A minibinder on the strand face of a pea GRAM domain

The target is a GRAM domain-containing protein from Pisum sativum, and the surface at issue is a broad face built mostly from strands. Aromatic and aliphatic side chains form its greasy ground, threonines and a histidine line one edge, and acidic and basic groups stand close by. A binder here must cover nonpolar surface, pair with exposed strand backbone and place its charges with care. The binder is a 94-residue minibinder. All structures and binding outcomes described here are computed; plausible as they may be, none has been measured.

Target sequence: MQEGEKVLKASQCYLHTTAGPIAGILYISTEKVAFCSERPITFSSAATGEWRKVPYKVLIPVGKIKEVNEGQNVDQEEQKYIEIVTQEDSEFWFMGFLKYEKAFRNLEKAISVSI
Starting binder sequence: ELYFFLAGLKDDFDVDKALKKLLKKLGIDEDDDDDDEDKKIIKELKEALDKARNSNKIQVVELSTKKGSYYVVILKNSPSNNGKPNLHLSIYRR

Predicted starting complex, target first:
């Protein structure tokens, strides 16, 4: 069964950060939730002074996800988000889903097996 | 290749706790002072964590360790509902 990981959904979205939104793809599978940025982060190498690029990636095993929540501002229907809360009470906010309900349903499905 | 997430603290980010978890993942013993490169790595990571805590900008650290070369990316998630940001760390093998 561990070799049979199945991808349930790949959804374009934005991860909300204090540095602004990061556009990327949220991958939902039977074993994990992963976010991979579409554009790399550009930074200056301390060792060489050259500009370098690194993709931003987050990987959360479904067993480490405590809950997923819907949210939106009461007065602003356009700003729906999905909150993912980890077992360590860290939070991620994903916004801008093209197919919000499908992404949320697949997240619920992925974590429901781990309960 | 190697991805992991370290939970950030909401109100009272504990830089020392976050650093200890990261060093353990990298195989660096903070109490062992027989390796000057490890001391430089620890100092650089502490500085990056402090910058990330006090800033809205993403911090990236390049590391060359005995176990390999890594990138560490440090950023804060912004809540959508006036919550307090979390500091998040991701580590990648180069």
């Amino acid at each position: 069964m561990q070799e049979g990981e199945k991808v349930l959904k790949a959804s374009q979205c934005y991860l909300h950060t204090t540095a602004g939104p990061i556009a990327g793809i949220l991958y939902i599978s039977t074993e994990k939730v992963a976010f991979c940025s579409e554009r790399p982060i550009t930074f200056s190498s301390a060792a060489t002074g050259e500009w370098r690029k690194v993709p931003y990636k987050v990987l959360i095993p479904v067993g480490k996800i405590k809950e997923v929540n819907e949210g939106q501002n009461v007065d602003q229907e356009e700003q729906k988000y999905i909150e993912i809360v980890t077992q360590e009470d860290s939070e991620f906010w994903f916004m801008g889903f093209l197919k919000y309900e499908k992404a949320f349903r697949n997240l619920e499905k992925a974590i429901s097996v781990s309960i | 290749e190697l991805y992991f997430f370290l939970a950030g603290l909401k109100d009272d980010f504990d830089v020392d706790k976050a650093l200890k978890k990261l060093l353990k993942k990298l195989g660096i013993d903070e109490d062992d002072d027989d390796d000057d490169e490890d001391k430089k790595i620890i100092k650089e990571l502490k500085e990056a964590l402090d910058k990330a805590r006090n800033s809205n900008k993403i911090q990236v650290v390049e590391l060359s360790t005995k176990k390999g070369s890594y990138y560490v990316v440090i950023l804060k998630n912004s809540p959508s509902n006036n919550g307090k940001p979390n500091l998040h760390l991701s580590i990648y093998r180069r």

In the starting model, the binder's F5 and H88 lie on the target's F92, while V60 and Y71 cover F43. The binder's I58 sits against A19 and I41, and V73 and L75 reach Y56. Charge pairs frame this core: binder K10 with target E91, binder K21 with E88, and binder E62 with R52. The backbones of binder N56, K76 and S78 hydrogen-bond with the target's A19, T18 and H16 respectively. Each candidate below is compared with the current lead, which at the outset is this starting design.

The first candidate carries S80P, in a binder loop near the target's W93. The S80P variant's grip on the target is predicted to be tighter than before. S80 makes only slight contact with Y81 and W93, whereas P80 packs against both and adds M95. A likely reason is that proline offers this nonpolar patch more greasy surface than serine's small polar side chain. The binder's neighboring S78 also gains a side-chain hydrogen bond to H16. S80P is carried forward.

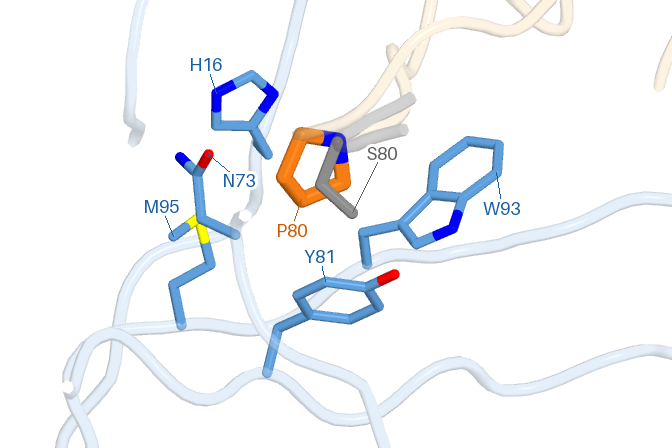
S80P, with the old side chain in gray, the new one in orange and the target's H16, N73, Y81, W93 and M95 in blue. Here and below, any dashes link polar atoms that lie close in one sampled model; the discussion ignores those that don't recur across predictions.

The next candidate pairs I58K with S78A, both in binder loops. Quick pass on I58K plus S78A: predicted to hurt binding. K58 still touches I41 but gives up A19. A78 keeps its backbone pairing with H16 and touches T17 and T18, but the serine's side-chain hydrogen bonds to H16 and to the backbone of T17 are gone. Lost polar contacts may contribute, though the pair alone cannot say which edit matters. The current lead stays.

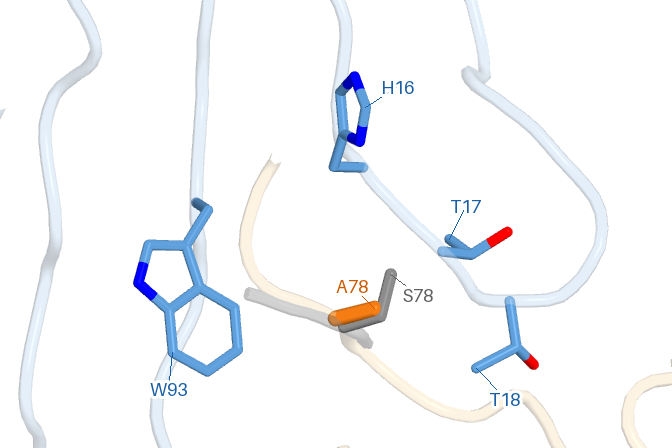
S78A beside the target's H16, T17, T18 and W93.

Here I58K stands alone. Binding is predicted to deteriorate versus the current lead. Isoleucine packs on A19 and I41; lysine keeps only I41. The probable cause is that a charged side chain suits this small nonpolar site less well than an aliphatic one. So I58K is unfavorable by itself in this background, while the part played by S78A in the previous pair remains open. The lead is unchanged.

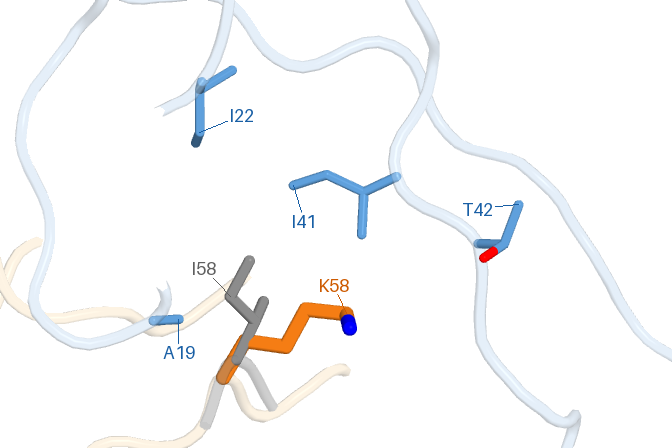
I58K beside the target's A19, I22, I41 and T42.

This candidate combines V60G, N77V and P80E. The triple variant's grip on the target is predicted to be looser than before. V60 packs on F43, but G60 has no side chain to do so and only grazes the surrounding strand. N77 hydrogen-bonds to the backbone of E91; V77 cannot do that through its side chain, though it packs on L15, F92 and W93. E80 leaves the patch of Y81, W93 and M95 that P80 covers. Lost nonpolar cover is a reasonable explanation, but the blame cannot be divided among the three. None is kept.

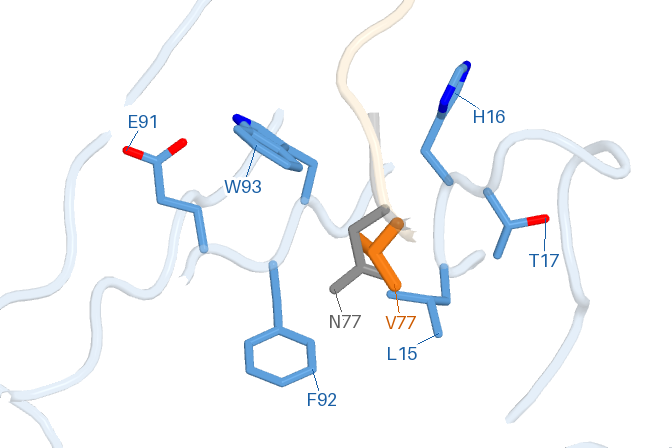
N77V beside the target's L15, H16, T17, E91, F92 and W93.

P80E is now tried by itself. Quick pass on P80E: predicted to hurt binding. E80 gains a hydrogen bond to H16 and still lies on Y81, W93 and M95, so contact is not simply lost. The likelier problem is a charged group set among largely nonpolar neighbors. Elsewhere, the binder's N86 loses its hydrogen bond to the backbone of E91. Proline stays at 80.

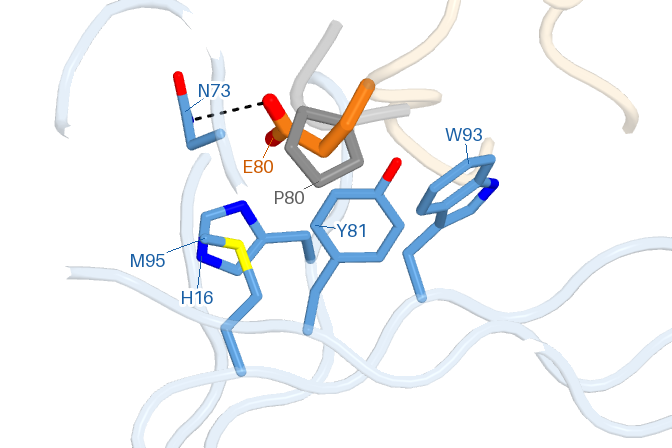
P80E beside the target's H16, N73, Y81, W93 and M95.

The edit H88N falls on a binder strand facing the target's F92. Binding is predicted to hold steady versus the current lead. Histidine packs on F92; asparagine does too, and adds a hydrogen bond to Y56. The new polar contact may offset the loss of the aromatic ring. With no predicted gain, H88 is retained.

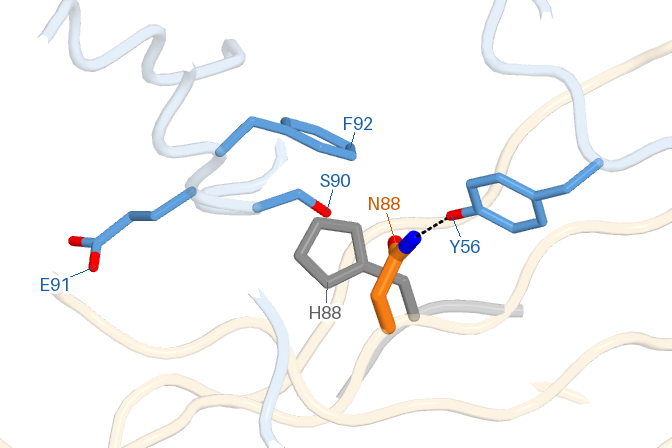
H88N beside the target's Y56, S90, E91 and F92.

I58V revisits the loop position facing I41. The I58V variant's grip on the target is predicted to be no tighter or looser than before. Valine gives up the contact with A19 but keeps I41. It is smaller than isoleucine yet still nonpolar, which probably explains why it is tolerated where lysine alone is not. I58 remains in the lead.

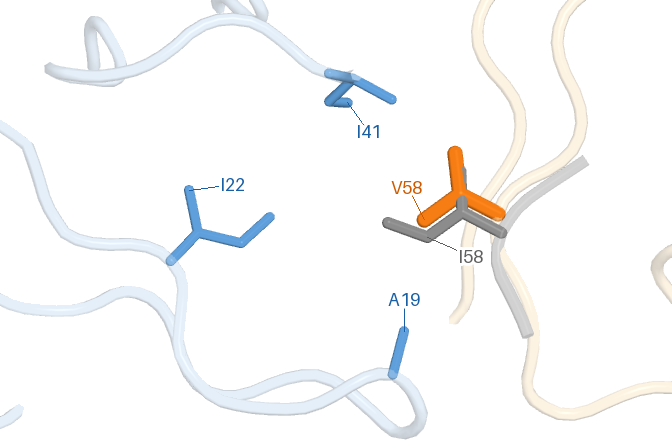
I58V beside the target's A19, I22 and I41.

This candidate brings together N77S, S78A and Y92Q. Quick pass on the trio: predicted to help binding. S77 keeps the hydrogen bond to the backbone of E91 and the contact with W93, but drops F92. A78 keeps its backbone bonds to H16 and packs on T17 and T18. Q92 preserves the hydrogen bonds to the backbone of P55 and K57 while giving up Y92's packing on V54. The shorter side chains may fit with less crowding, but no edit is isolated, so none earns separate credit. All three join the lead.

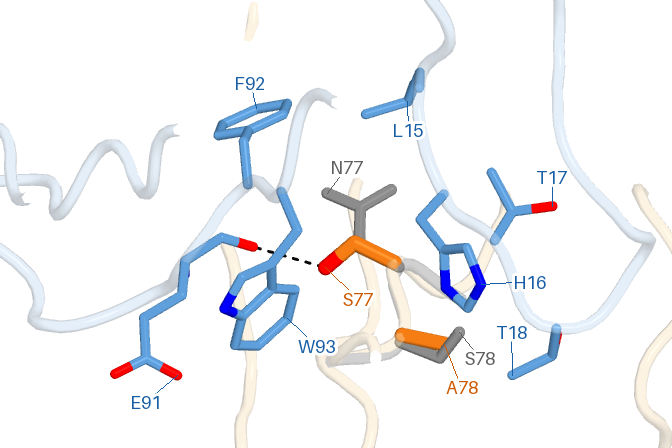
S78A and N77S beside the target's L15, H16, T17, T18, E91, F92 and W93.

I58K returns, this time with V73F on a neighboring strand. Binding is predicted to improve over the current lead. K58 again touches I41 without A19. V73 packs on Y56, while F73 reaches I41, V54 and Y56. The larger aromatic ring plausibly supplies nonpolar cover that the lysine does not, though V73F has not been tried alone. The binder's K10 also gains a hydrogen bond to the backbone of D89, while K21 loses its salt bridge with E88. Both edits are carried forward.

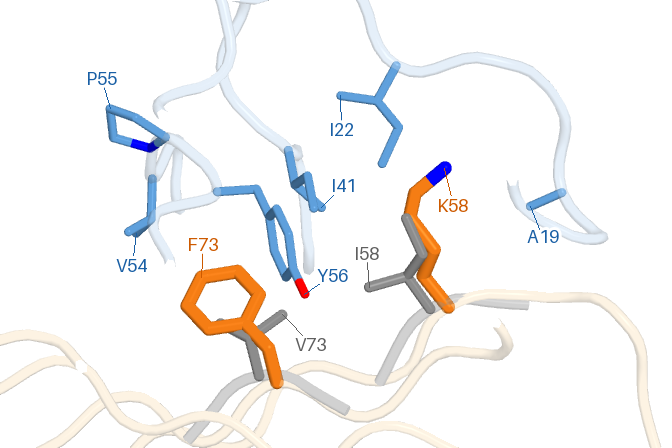
V73F and I58K beside the target's A19, I22, I41, V54, P55 and Y56.

G83K and S90E are made together, in a loop and a strand of the binder. The double variant's grip on the target is predicted to be much looser than before. G83 has no steady contact, and K83 only brushes W93. S90 packs on V58; E90 turns to Y56, with a hydrogen bond. The binder's Y3 also loses K57, V58 and L59. Giving up nonpolar cover around V58 may explain much of the damage, but the edits are not separated. The lead stands.

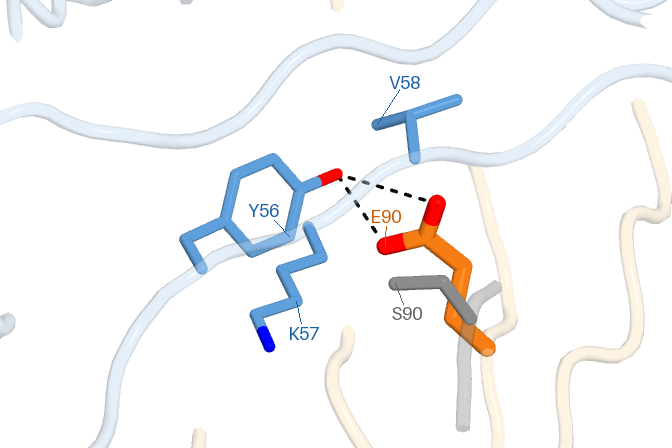
S90E beside the target's Y56, K57 and V58.

V60L is paired with G83K. Quick pass on the pair: predicted to hurt binding. L60 packs on F43 and R52 and gains backbone pairing with S44 and A46, while K83 forms salt bridges with E83 and E91. Against these gains, the binder's E62 loses F43 and N56 loses its backbone pairing with A19. The local contacts do not explain the result, and neither edit can be singled out. V60 and G83 stay.

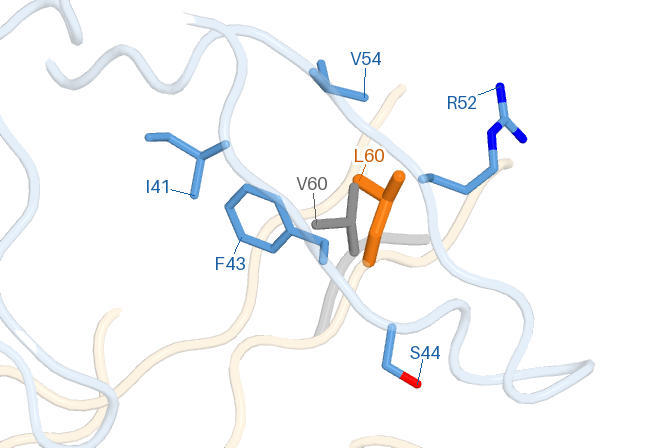
V60L beside the target's I41, F43, S44, R52 and V54.

F5M and Q92R alter two binder strands. Binding is predicted to deteriorate sharply versus the current lead. F5 packs on V58, T86, S90 and F92 and pairs through its backbone with L59; M5 keeps no steady contact. R92 retains its hydrogen bond to the backbone of P55 but brings a positive charge near K57. Loss of the aromatic anchor and like-charge repulsion are both plausible causes, and they cannot be weighed separately. F5 and Q92 are retained.

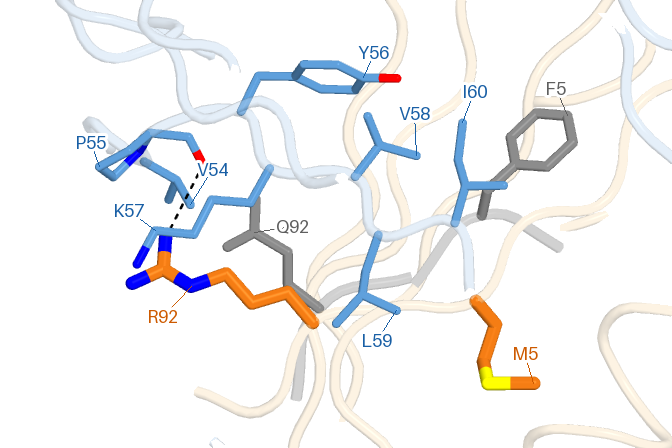
F5M and Q92R beside the target's V54, P55, Y56, K57, V58, L59 and I60.

G8A and K84E are tried together. The double variant's grip on the target is predicted to be much looser than before. A8 packs on S90, which G8 hardly meets, and E84 touches W93 as lightly as K84 does. Yet Y3 loses V58 and L59, and F5 loses its backbone pairing with L59. Alanine's extra bulk may disturb this close-fitting strand, but the contacts cannot exclude a cost from K84E. Neither edit is kept.

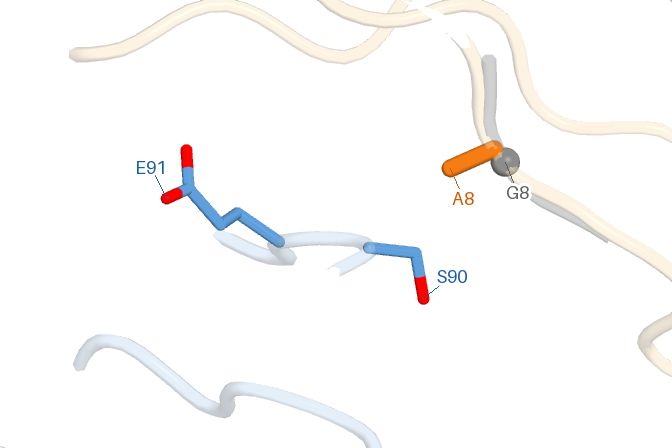
G8A beside the target's S90 and E91.

Q59I and N86S form the next pair. Quick pass on Q59I plus N86S: predicted to hurt binding. I59 gains A46, where Q59 has no steady contact. S86 keeps the hydrogen bond to the backbone of E91 and adds W93. These local changes look favorable, so they do not explain the outcome; the recorded losses lie elsewhere, at Y3 with V58 and L59 and at Q92 with K57. The lead is unchanged.

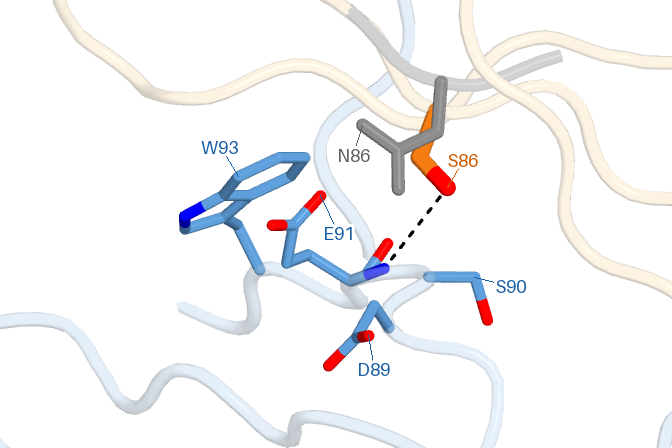
N86S beside the target's D89, S90, E91 and W93.

A7Q, S77N and H88N are combined. Binding is predicted to deteriorate versus the current lead. Q7 gains a hydrogen bond to the backbone of E88, and N77 makes the same contacts as S77. N88 stays on F92 but exchanges a hydrogen bond to the backbone of E91 for one to S90. Y3 again loses K57, V58 and L59. That loss may matter, but its cause is not isolated. All three edits are set aside.

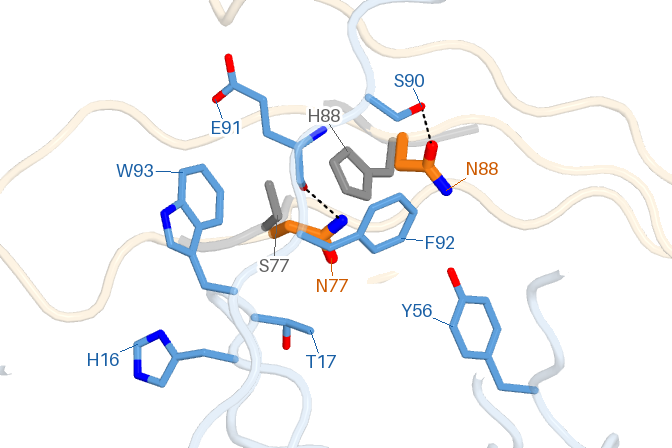
S77N and H88N beside the target's H16, T17, Y56, S90, E91, F92 and W93.

Q59I now accompanies S77N. The double variant's grip on the target is predicted to be much looser than before. I59 packs on A46, and N77 keeps both the hydrogen bond to E91's backbone and the contact with W93. Meanwhile Y3 loses V58 and L59, and K10 loses its hydrogen bond to the backbone of D89. The contacts at the edited positions do not account for the size of the drop. Q59 and S77 stay.

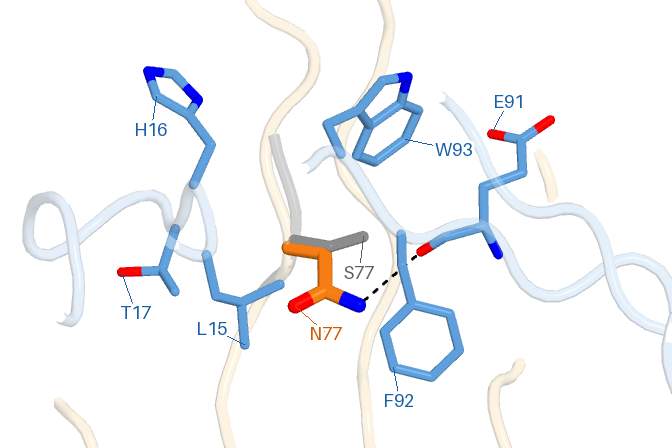
S77N beside the target's L15, H16, T17, E91, F92 and W93.

The overall best is therefore the lead carrying I58K, V73F, N77S, S78A, S80P and Y92Q. Its binding is predicted to be far better than the starting design's.

Final binder sequence: ELYFFLAGLKDDFDVDKALKKLLKKLGIDEDDDDDDEDKKIIKELKEALDKARNSNKKQVVELSTKKGSYYVFILKSAPPNNGKPNLHLSIQRR

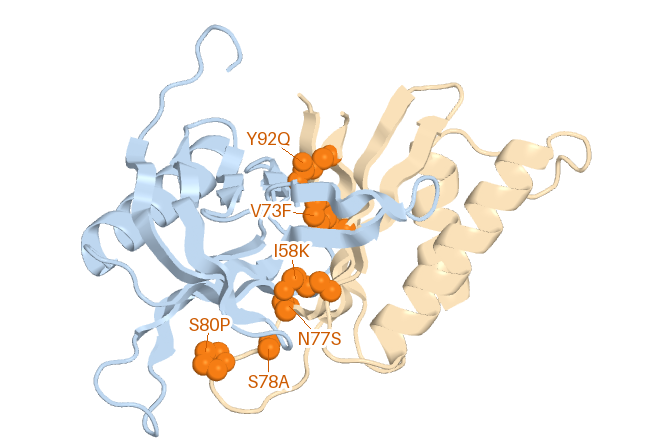
The whole final complex, with the target in pale blue, the binder in pale orange and the side chains that differ from the start as orange spheres.

The predictions favor a binder that keeps nonpolar cover across this face. Y3 and F5 should lie over V58 and its neighbors, with V60 and Y71 on F43 and an aromatic at 73 spanning I41, V54 and Y56. Proline is favored at 80, against Y81, W93 and M95; serine and glutamate both fare worse there. At 58, isoleucine and valine are equivalent in the early background, while lysine is predicted to help only in company with V73F.

Polar groups serve best at the edges: K10 facing E91, E62 facing R52, and side chains at 77 and 86 that can bond to the backbone of E91. Small residues at 77 and 78 are compatible with the best design, though their separate effects are unknown. Backbone pairing with H16, T18, A19 and L59 also deserves protection. The predictions advise against a charge at 80, and more tentatively against glutamate at 90, arginine at 92 near K57, methionine at 5 or added bulk at 8, since those edits came in pairs. A new local contact is not enough if Y3 or F5 loses its place.